Mutating a nanobody against a mycobacterial polyketide cyclase

The target is a polyketide cyclase from Mycobacteriaceae: MLMPSFKLQPLVESDFNTSDFVYTFSTPLPKDAATVWAELNGESPLHWCKAINKIGWTSPEPRGVGSTRTAKLALPGAAVNERFIVWEESPERYRNAFTVETATFPGTKRFGELYEVVGTATGSLFTWSFFIEPTLGFTRHLKPVIRRGLSGLITDTQKHFA

The starting nanobody, numbered sequentially along its chain, is: EVQLQASGGGLVQAGGSLRLSCAASGRTSSINVMAWFRQAPGKEREFVTAIFVSEGVASYTDSVKGRFTISRDNAKNTVYLEMNSLKPEDTAVYYCATVKEEVYAYGFSEDDYDYWGQGTQVTVSS

Predicted starting complex, target first:
Amino acid sequence: MLMPSFKLQPLVESDFNTSDFVYTFSTPLPKDAATVWAELNGESPLHWCKAINKIGWTSPEPRGVGSTRTAKLALPGAAVNERFIVWEESPERYRNAFTVETATFPGTKRFGELYEVVGTATGSLFTWSFFIEPTLGFTRHLKPVIRRGLSGLITDTQKHFA
Amino acid sequence: EVQLQASGGGLVQAGGSLRLSCAASGRTSSINVMAWFRQAPGKEREFVTAIFVSEGVASYTDSVKGRFTISRDNAKNTVYLEMNSLKPEDTAVYYCATVKEEVYAYGFSEDDYDYWGQGTQVTVSS
């Protein structure tokens, strides 16, 4: 079966500092940062998210910049191939980001995500940022709809670690 | 239903300090997060900071990190925004906001918030 493949333009880390296409959510989690980080980057990343069918690594260990994943979304036939461009681990802070290289669907010019987990006195603070630039850049009136759709991923994550 | 009342704005010279307050009333036991937004003339309302009131965990937009501190007094159902080293760019109407009790997360868009206080004007002169 042939699946369509659309190439996206790559992101760099500084792109996540713009407000035009970035959607950022944070939630406290009761688990420590290392525990959250291990699950986020384990063998079944984000398996708790209803909008995600399955994410699988497509590059060998060790994990880091250049690692790749295929994410199959809950919408049938929708999938993306991701390449990590940031990977930072320290005792107080864990952070990585990827750019989507290809998707099975059209309409997105640049897409990527950034994950950050910071230790706190009560567990951790998880921050999930989405960079989503439509091919037609004048769809600003859809931003609230996109944001609302993305918020379910954060809610599912909060429930998973509760 | 939750009612929020923001106060403490005023006129201050650059480098000065102000403390804003946001008092909550109504179904206050259901409040999980409190956020501050600001709106400069001709601009969109933008996220400044938020605090998870039970955990005391806070997050800040980059432009205010190190200068602004959010805190809470749960006995009074009130959060405070201590603003130090104020700059003319901080001039705005400041609003506090919260979400419905079933949402235990915050976002950076005004569309993510269900209840809003009246704004309080902060003016920073050079």
């Amino acid at each position: 079966m042939l699946m369509p493949s659309f190439k996206l333009q790559p992101l760099v880390e500084s792109d996540f500092n713009t407000s035009d296409f970035v959607y950022t959510f944070s939630t406290p989690l009761p688990k420590d940062a290392a525990t959250v980080w291990a699950e986020l980057n384990g063998e079944s990343p984000l398996h708790w998210c209803k909008a995600i069918n399955k994410i699988g690594w497509t590059s060998p260990e060790p994990r880091g910049v250049g690692s790749t994943r295929t994410a199959k979304l809950a919408l049938p036939g929708a999938a993306v191939n991701e390449r990590f461009i940031v990977w930072e681990e320290s005792p107080e802070r864990y952070r990585n980001a990827f750019t989507v290289e290809t998707a099975t669907f059209p309409g997105t010019k640049r897409f990527g995500e950034l994950y950050e987990v910071v230790g706190t006195a009560t567990g951790s603070l998880f921050t999930w940022s989405f960079f989503i630039e439509p091919t037609l850049g004048f769809t600003r009136h859809l931003k609230p709809v996109i944001r609302r759709g993305l918020s379910g991923l954060i809610t599912d994550t909060q429930k998973h670690f509760a | 239903e939750v009612q929020l009342q923001a106060s403490g704005g005023g006129l201050v010279q650059a480098g000065g300090s102000l403390r804003l307050s946001c008092a909550a009333s109504g179904r206050t036991s259901s409040i999980n997060v409190m956020a501050w937004f600001r709106q400069a003339p001709g601009k969109e309302r933008e996220f400044v900071t938020a605090i998870f009131v039970s955990e005391g965990v806070a997050s800040y937009t980059d432009s205010v990190k190190g200068r602004f501190t959010i805190s809470r007094d749960n006995a009074k159902n009130t959060v405070y925004l201590e603003m130090n080293s104020l700059k003319p760019e901080d001039t705005a109407v400041y609003y506090c906001a919260t979400v419905k009790e079933e949402v235990y997360a915050y976002g950076f868009s005004e569309d993510d918030y269900d209840y809003w206080g009246q704004g309080t004007q902060v003016t920073v002169s050079s």

The structures and binding effects described here are computational predictions, not measurements.

Q: Round 1 puts tyrosine in place of Phe108, a binder CDR3 residue resting against target Thr24. How does binding respond?

A: The mutation is predicted to strengthen binding, and this design becomes the parent, the best so far and the base for further mutations. Tyr108 keeps the Thr24 contact and adds a hydrogen bond to target Ser26, which may explain the gain in this setting.

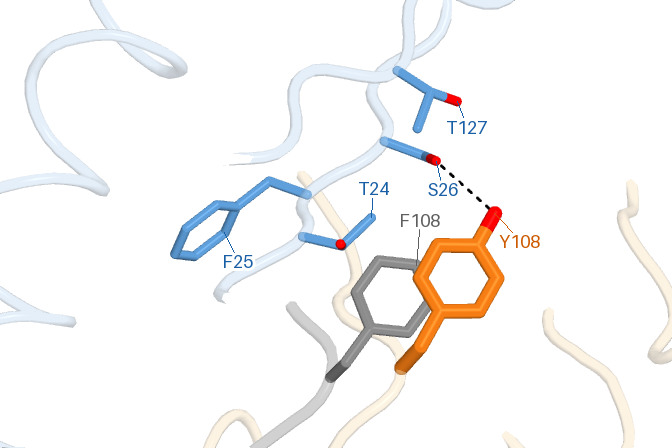
Tyrosine in place of Phe108 near target Thr24 and Ser26, with the old side chain gray, the new one orange and target residues blue. These views use one predicted model apiece and draw its polar contacts as dashes; the text follows the consensus of the predictions, so the two can differ.

Q: Round 2 puts serine in place of both Tyr104 and Tyr106 in CDR3. Tyr104 touches target Pro28 and Gln158 and makes a backbone hydrogen bond to Thr27; Tyr106 lies against target Ser26, bonded backbone to backbone. What follows?

A: The modelled interaction gets stronger, and both serines are kept. Ser104 only grazes target Thr27 and Gln158, while Ser106 retains the backbone pairing. The rings seem dispensable, but the contacts do not explain the gain, and neither mutation can be credited alone.

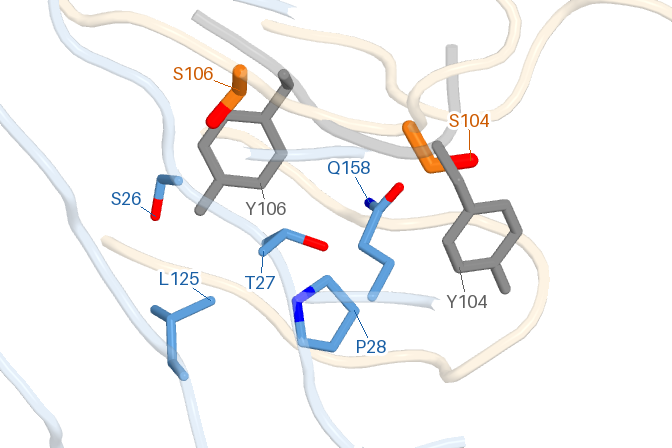
Serines in place of Tyr104 and Tyr106, near target Ser26, Thr27 and Pro28.

Q: In CDR2, Val57 sits against target Thr120 and Leu125. What does round 3's glutamine in its place do?

A: It is expected to hurt badly, so valine stays. The model cannot place this binder with confidence. A longer, polar side chain probably suits the nonpolar surface of target Leu125 poorly.

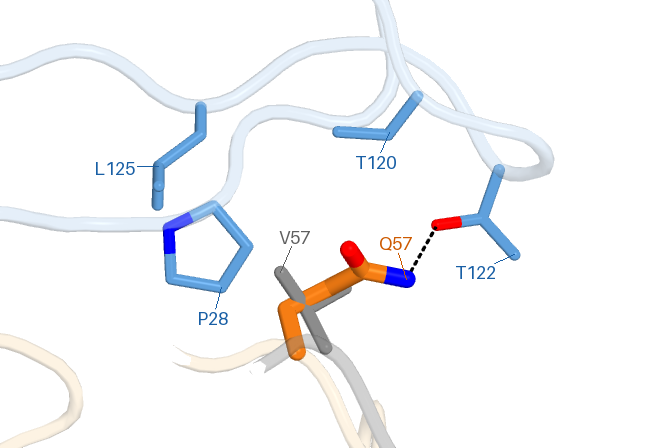
Glutamine in place of Val57, near target Thr120 and Leu125.

Q: Round 4 tries glutamate in place of CDR3's Asp111, which forms a salt bridge with target Arg140 and touches Lys143. Does the extra length matter?

A: Predicted binding is essentially unchanged, and the parent stands. Glu111 pairs with target Arg147 instead, apparently trading one positive partner for a comparable one.

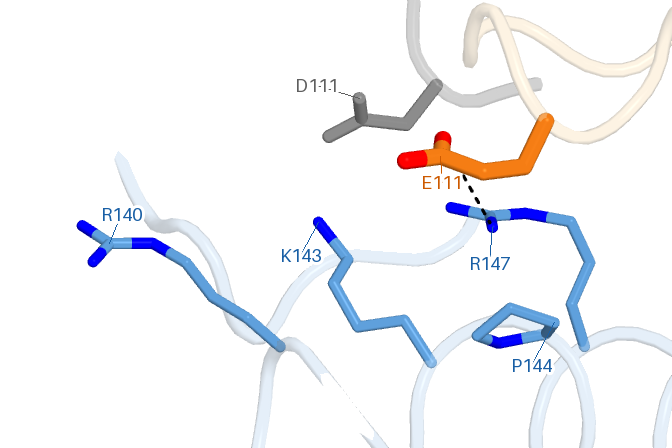
Glutamate in place of Asp111, near target Arg140, Lys143 and Arg147.

Q: Round 5 combines arginine in place of Phe52 with isoleucine in place of Val103. Phe52, in CDR2, covers target Ser26, Thr27 and Pro28; Val103, in CDR3, just brushes target Gln158. How does the pair fare?

A: This is a far poorer predicted binder, and both mutations are dropped. The binder shifts, with Arg52 against target Ser26 and Leu125, and Ile103 against target Ile154, Thr155 and Gln158. Binder Ser106 loses its backbone pairing, Glu55 leaves target Pro28, and Tyr108 leaves target Thr24. Replacing a ring with a charge may disturb the fit, though either mutation could be responsible.

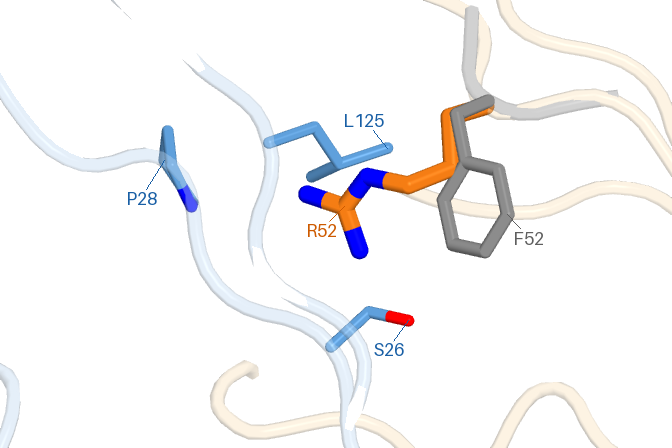
Arginine in place of Phe52 near target Ser26, Pro28 and Leu125, with the old binder laid onto the new pose.

Q: CDR3's Glu101 has no steady contact with the target. What comes of tryptophan in its place in round 6?

A: The binder is less likely to bind, by the model, so glutamate remains. Trp101 finds no steady partner either, though binder Asp111 gains a salt bridge to target Lys143. The contacts leave the loss unexplained.

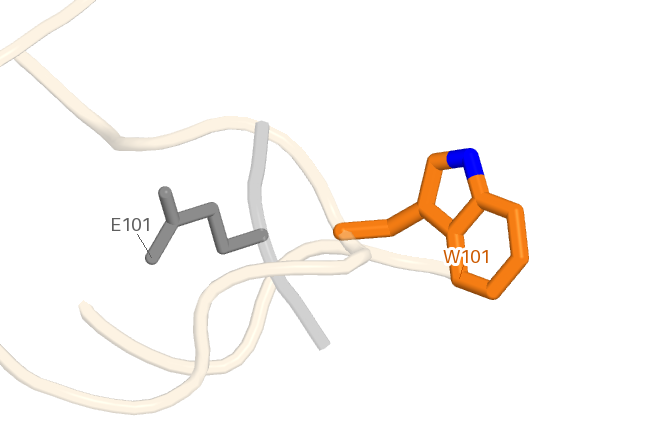
Tryptophan in place of Glu101, with the old binder laid onto the new pose and no target residue close enough to draw.

Q: Round 7 puts isoleucine in place of Ala105, a CDR3 residue touching target Phe25. What is the effect?

A: It is expected to help, and Ile105 joins the parent. It reaches from Phe25 on the target's strand to Ile154, Thr155 and Gln158 on a helix, probably filling a largely nonpolar space that alanine left open. Binder Ser104 also gains a backbone hydrogen bond to target Thr27 and contact with Pro28, while binder Asp111 pairs with target Arg147.

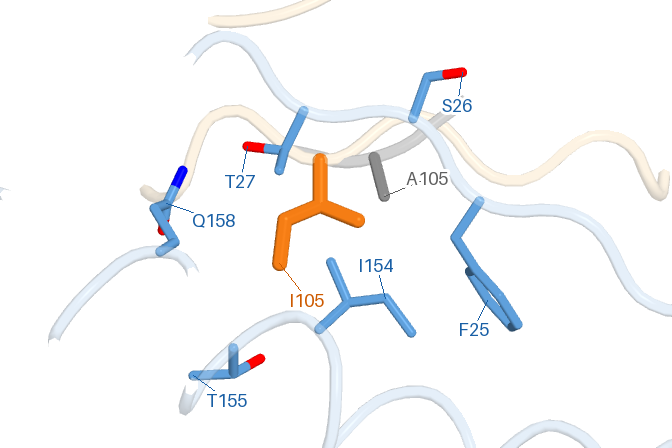
Isoleucine in place of Ala105, near target Phe25, Ile154, Thr155 and Gln158.

Q: Round 8 has alanine in place of CDR2's Glu55, which leans on target Pro28, and leucine in place of Ile105, which spans target Phe25 and the helix. What happens?

A: The modelled interaction gets much weaker, and neither is kept. Ala55 only skims target Thr122; Leu105 holds target Phe25 and Ile154 but misses Thr155 and Gln158. Binder Ser104 loses Pro28, although Val57 now touches it, and Asp111 loses Arg147. Looser packing is a plausible cause, but the two mutations' shares are unknown.

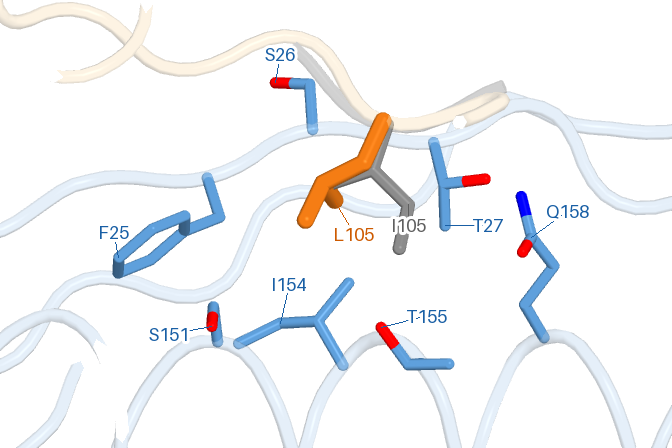
Leucine in place of Ile105, near target Phe25 and Ile154.

Q: What about aspartate in place of Glu55 alone, again the binder residue on target Pro28, in round 9?

A: This is predicted to weaken binding, so Glu55 stays. Asp55 touches target Thr122 instead, and binder Tyr108 gains packing on target Ser26. Since the charge is unchanged, glutamate's reach to the proline is probably what counts.

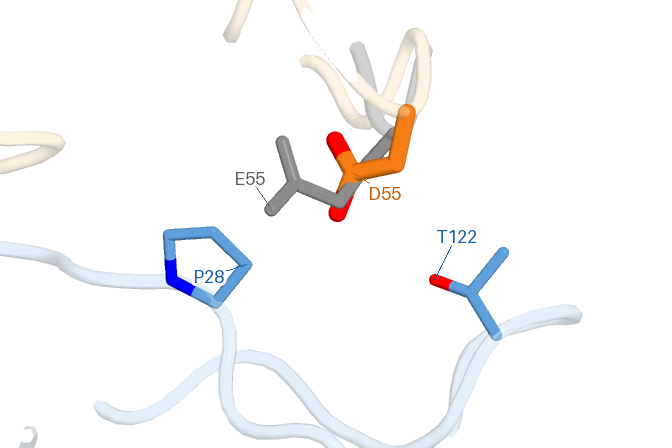
Aspartate in place of Glu55, near target Pro28 and Thr122.

Q: Round 10 tries asparagine in place of Ser109, a CDR3 residue in faint contact with target Arg147. What changes?

A: Predicted binding hardly moves, and serine is retained. Asn109 rests more fully against the arginine, but that contact seems to be worth little.

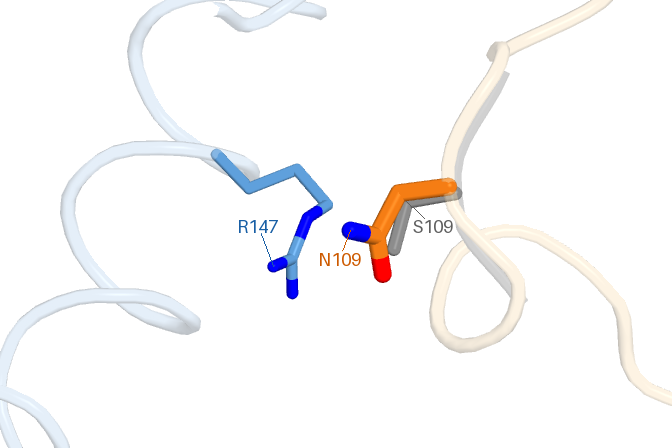
Asparagine in place of Ser109, beside target Arg147.

Q: The parent's Phe52 lies across target Ser26, Thr27, Pro28 and Leu125. How does tryptophan in its place fare in round 11?

A: It makes a poorer predicted binder and is discarded. Trp52 touches the same residues, while binder Ser104 loses target Pro28 and gains a hydrogen bond to Gln158. The larger ring may nudge CDR3 aside.

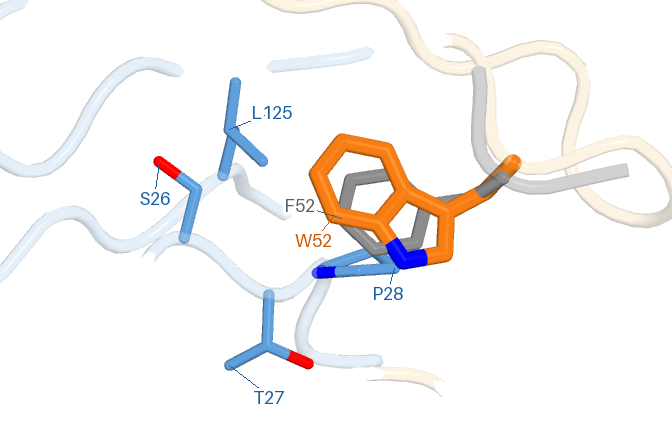
Tryptophan in place of Phe52, near target Ser26, Thr27, Pro28 and Leu125.

Q: And leucine in place of Phe52, on that same target patch, in round 12?

A: The design is far less likely to bind, by the model, and Phe52 stays. No reliable binding arrangement emerges. Nonpolar character alone seems insufficient; the patch probably suits a flat ring of phenylalanine's size.

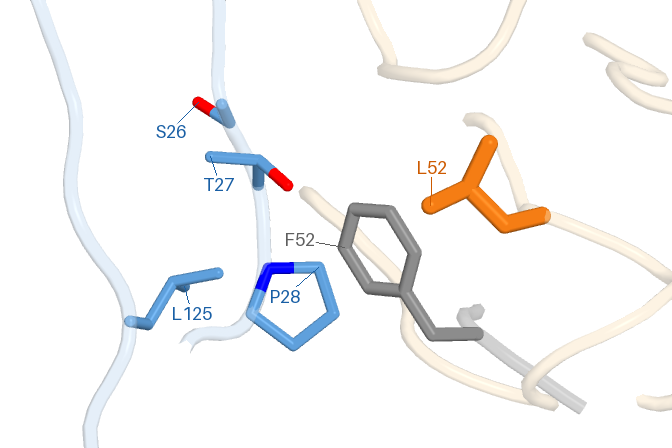
Leucine in place of Phe52, near target Ser26, Thr27, Pro28 and Leu125.

Q: Round 13 puts glycine in place of Ile105 and threonine in place of Tyr108. Ile105 contacts target Phe25 and the helix; Tyr108 rests on target Thr24, pairs with its backbone and hydrogen-bonds to Ser26. What results?

A: Together they are predicted to weaken binding sharply, and the parent stands. The binder's placement becomes uncertain. CDR3 probably loses too much packing surface, though the damage cannot be assigned to either mutation.

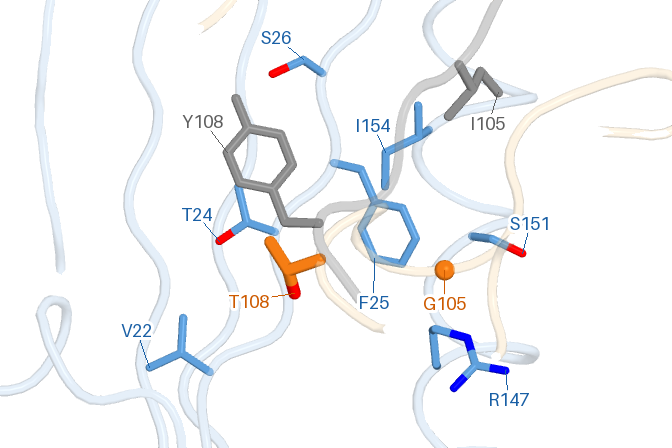
Glycine and threonine in place of Ile105 and Tyr108, laid onto the earlier pose near target Thr24, Phe25 and Ile154.

Q: Round 14 tries asparagine in place of Ile105, which touches target Phe25, Ile154, Thr155 and Gln158. How does an amide do here?

A: It is expected to hurt, so isoleucine remains. Asn105 keeps only Ile154. Binder Ser104 gives up its Thr27 bond and Pro28 contact, gaining a hydrogen bond to target Gln158. A polar group likely fits poorly between hydrophobic side chains.

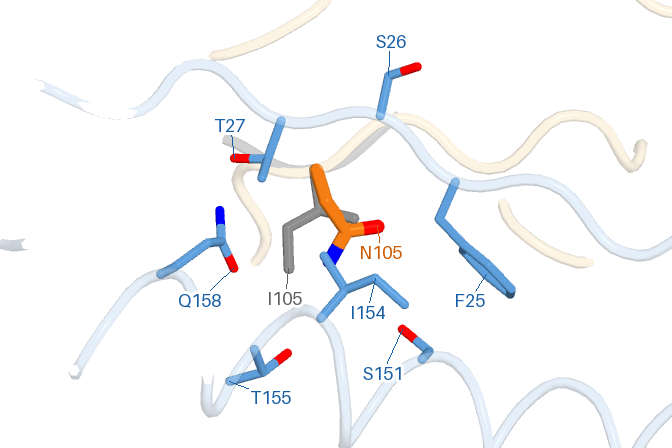
Asparagine in place of Ile105, near target Phe25 and Ile154.

Q: Round 15 restores phenylalanine in place of Tyr108, which lies on target Thr24 and hydrogen-bonds to Ser26. What does the model say?

A: The modelled interaction is about as strong as before, and Tyr108 is kept. Phe108 loses the Ser26 bond but preserves the packing and backbone pairing with Thr24. Despite round 1, the hydroxyl seems to add little in this parent.

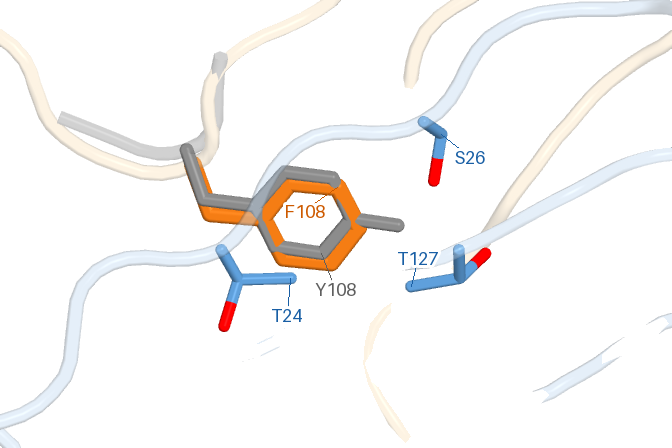
Phenylalanine in place of Tyr108, near target Thr24 and Ser26.

Q: CDR2's Ser59 lightly touches target Ser26 and Leu125. What does proline in its place do in round 16?

A: Predicted binding weakens greatly, and serine stays. Pro59 only brushes those residues and target Glu116 and Thr127. Binder Tyr108 gains target Phe25, but Glu55 loses Pro28, and Val57 loses Thr120 and Leu125. Proline, rigid and lacking a backbone NH, probably distorts CDR2.

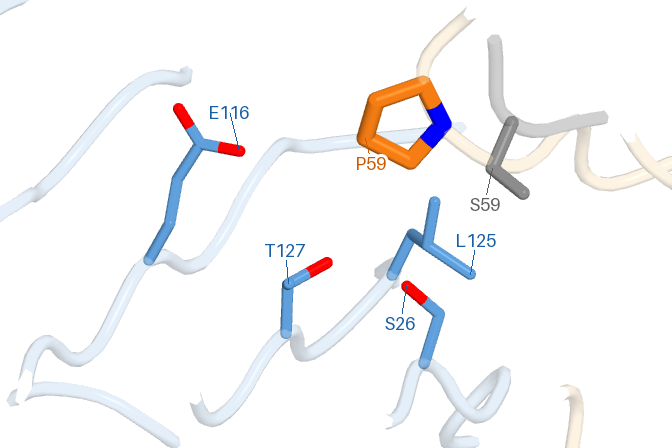
Proline in place of Ser59, near target Ser26, Glu116, Leu125 and Thr127.

Q: Round 17 puts isoleucine in place of Ser106, backbone-paired with target Ser26, and serine in place of Glu110, a CDR3 residue with no lasting target contact. What follows?

A: The result is a better predicted binder and the new parent. Ile106 keeps the pairing, and Ser110 likewise has no steady partner. Binder Tyr108 gains packing on target Phe25 and Ser26 but loses its backbone bond to Thr24, and Asp111 loses Arg147. Isoleucine's preference for an extended backbone may help, but neither mutation is isolated.

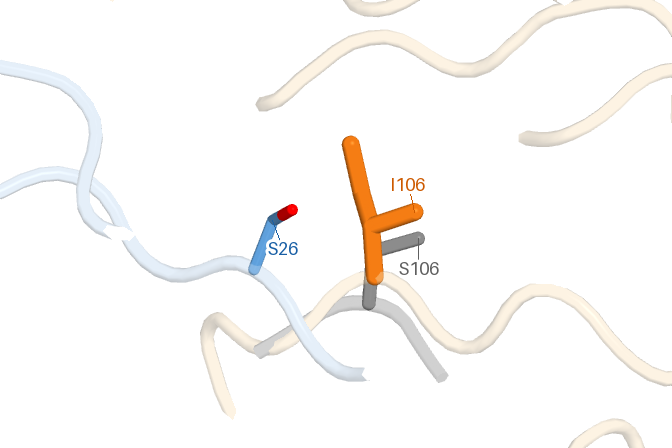
Isoleucine in place of Ser106, beside target Ser26.

Q: Round 18 tries glutamine in place of binder Ser104, which touches target Pro28 and hydrogen-bonds through its backbone to target Thr27 and Gln158. Does the side chain matter?

A: The prediction is much the same, so Ser104 remains. Gln104 makes the same contacts, suggesting that this position works mainly through its backbone.

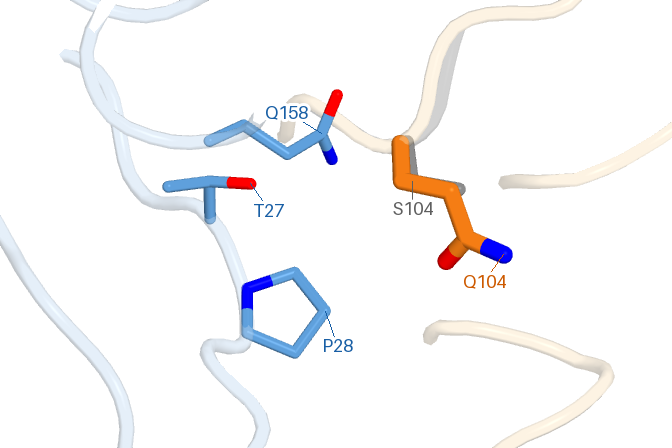
Glutamine in place of Ser104, near target Thr27, Pro28 and Gln158.

The best design overall comes from round 17 and carries Ser104, Ile105, Ile106, Tyr108 and Ser110. It is a far better predicted binder than the start, with a confidently modelled interface.

Its sequence is: EVQLQASGGGLVQAGGSLRLSCAASGRTSSINVMAWFRQAPGKEREFVTAIFVSEGVASYTDSVKGRFTISRDNAKNTVYLEMNSLKPEDTAVYYCATVKEEVSIIGYSSDDYDYWGQGTQVTVSS

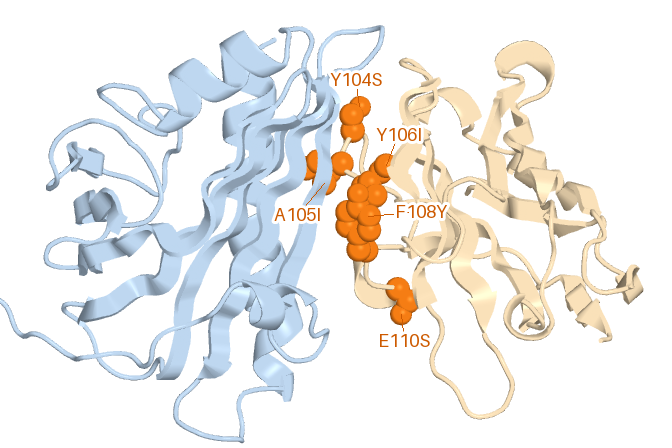
The final complex, with the target pale blue, the binder pale orange and side chains that differ from the start as orange spheres.

The predictions favor a binder whose CDR3 runs along the target strand from Thr24 to Pro28. Binder positions 104 and 106 supply backbone hydrogen bonds, with serine or glutamine serving at 104 and isoleucine or serine accommodated at 106. Position 105 does best with isoleucine against target Phe25 and Ile154, and 108 with an aromatic ring over target Thr24. Binder Asp112 keeps a salt bridge to target Arg147, though it was never varied.

In CDR2, the model prefers phenylalanine at 52 over target Thr27, Pro28 and Leu125, glutamate at 55 to reach Pro28, and valine at 57 against target Thr120 and Leu125. It disfavors tryptophan or leucine at binder position 52, a shorter side chain at 55, polar amides at 57 and 105, proline at 59 and tryptophan at 101.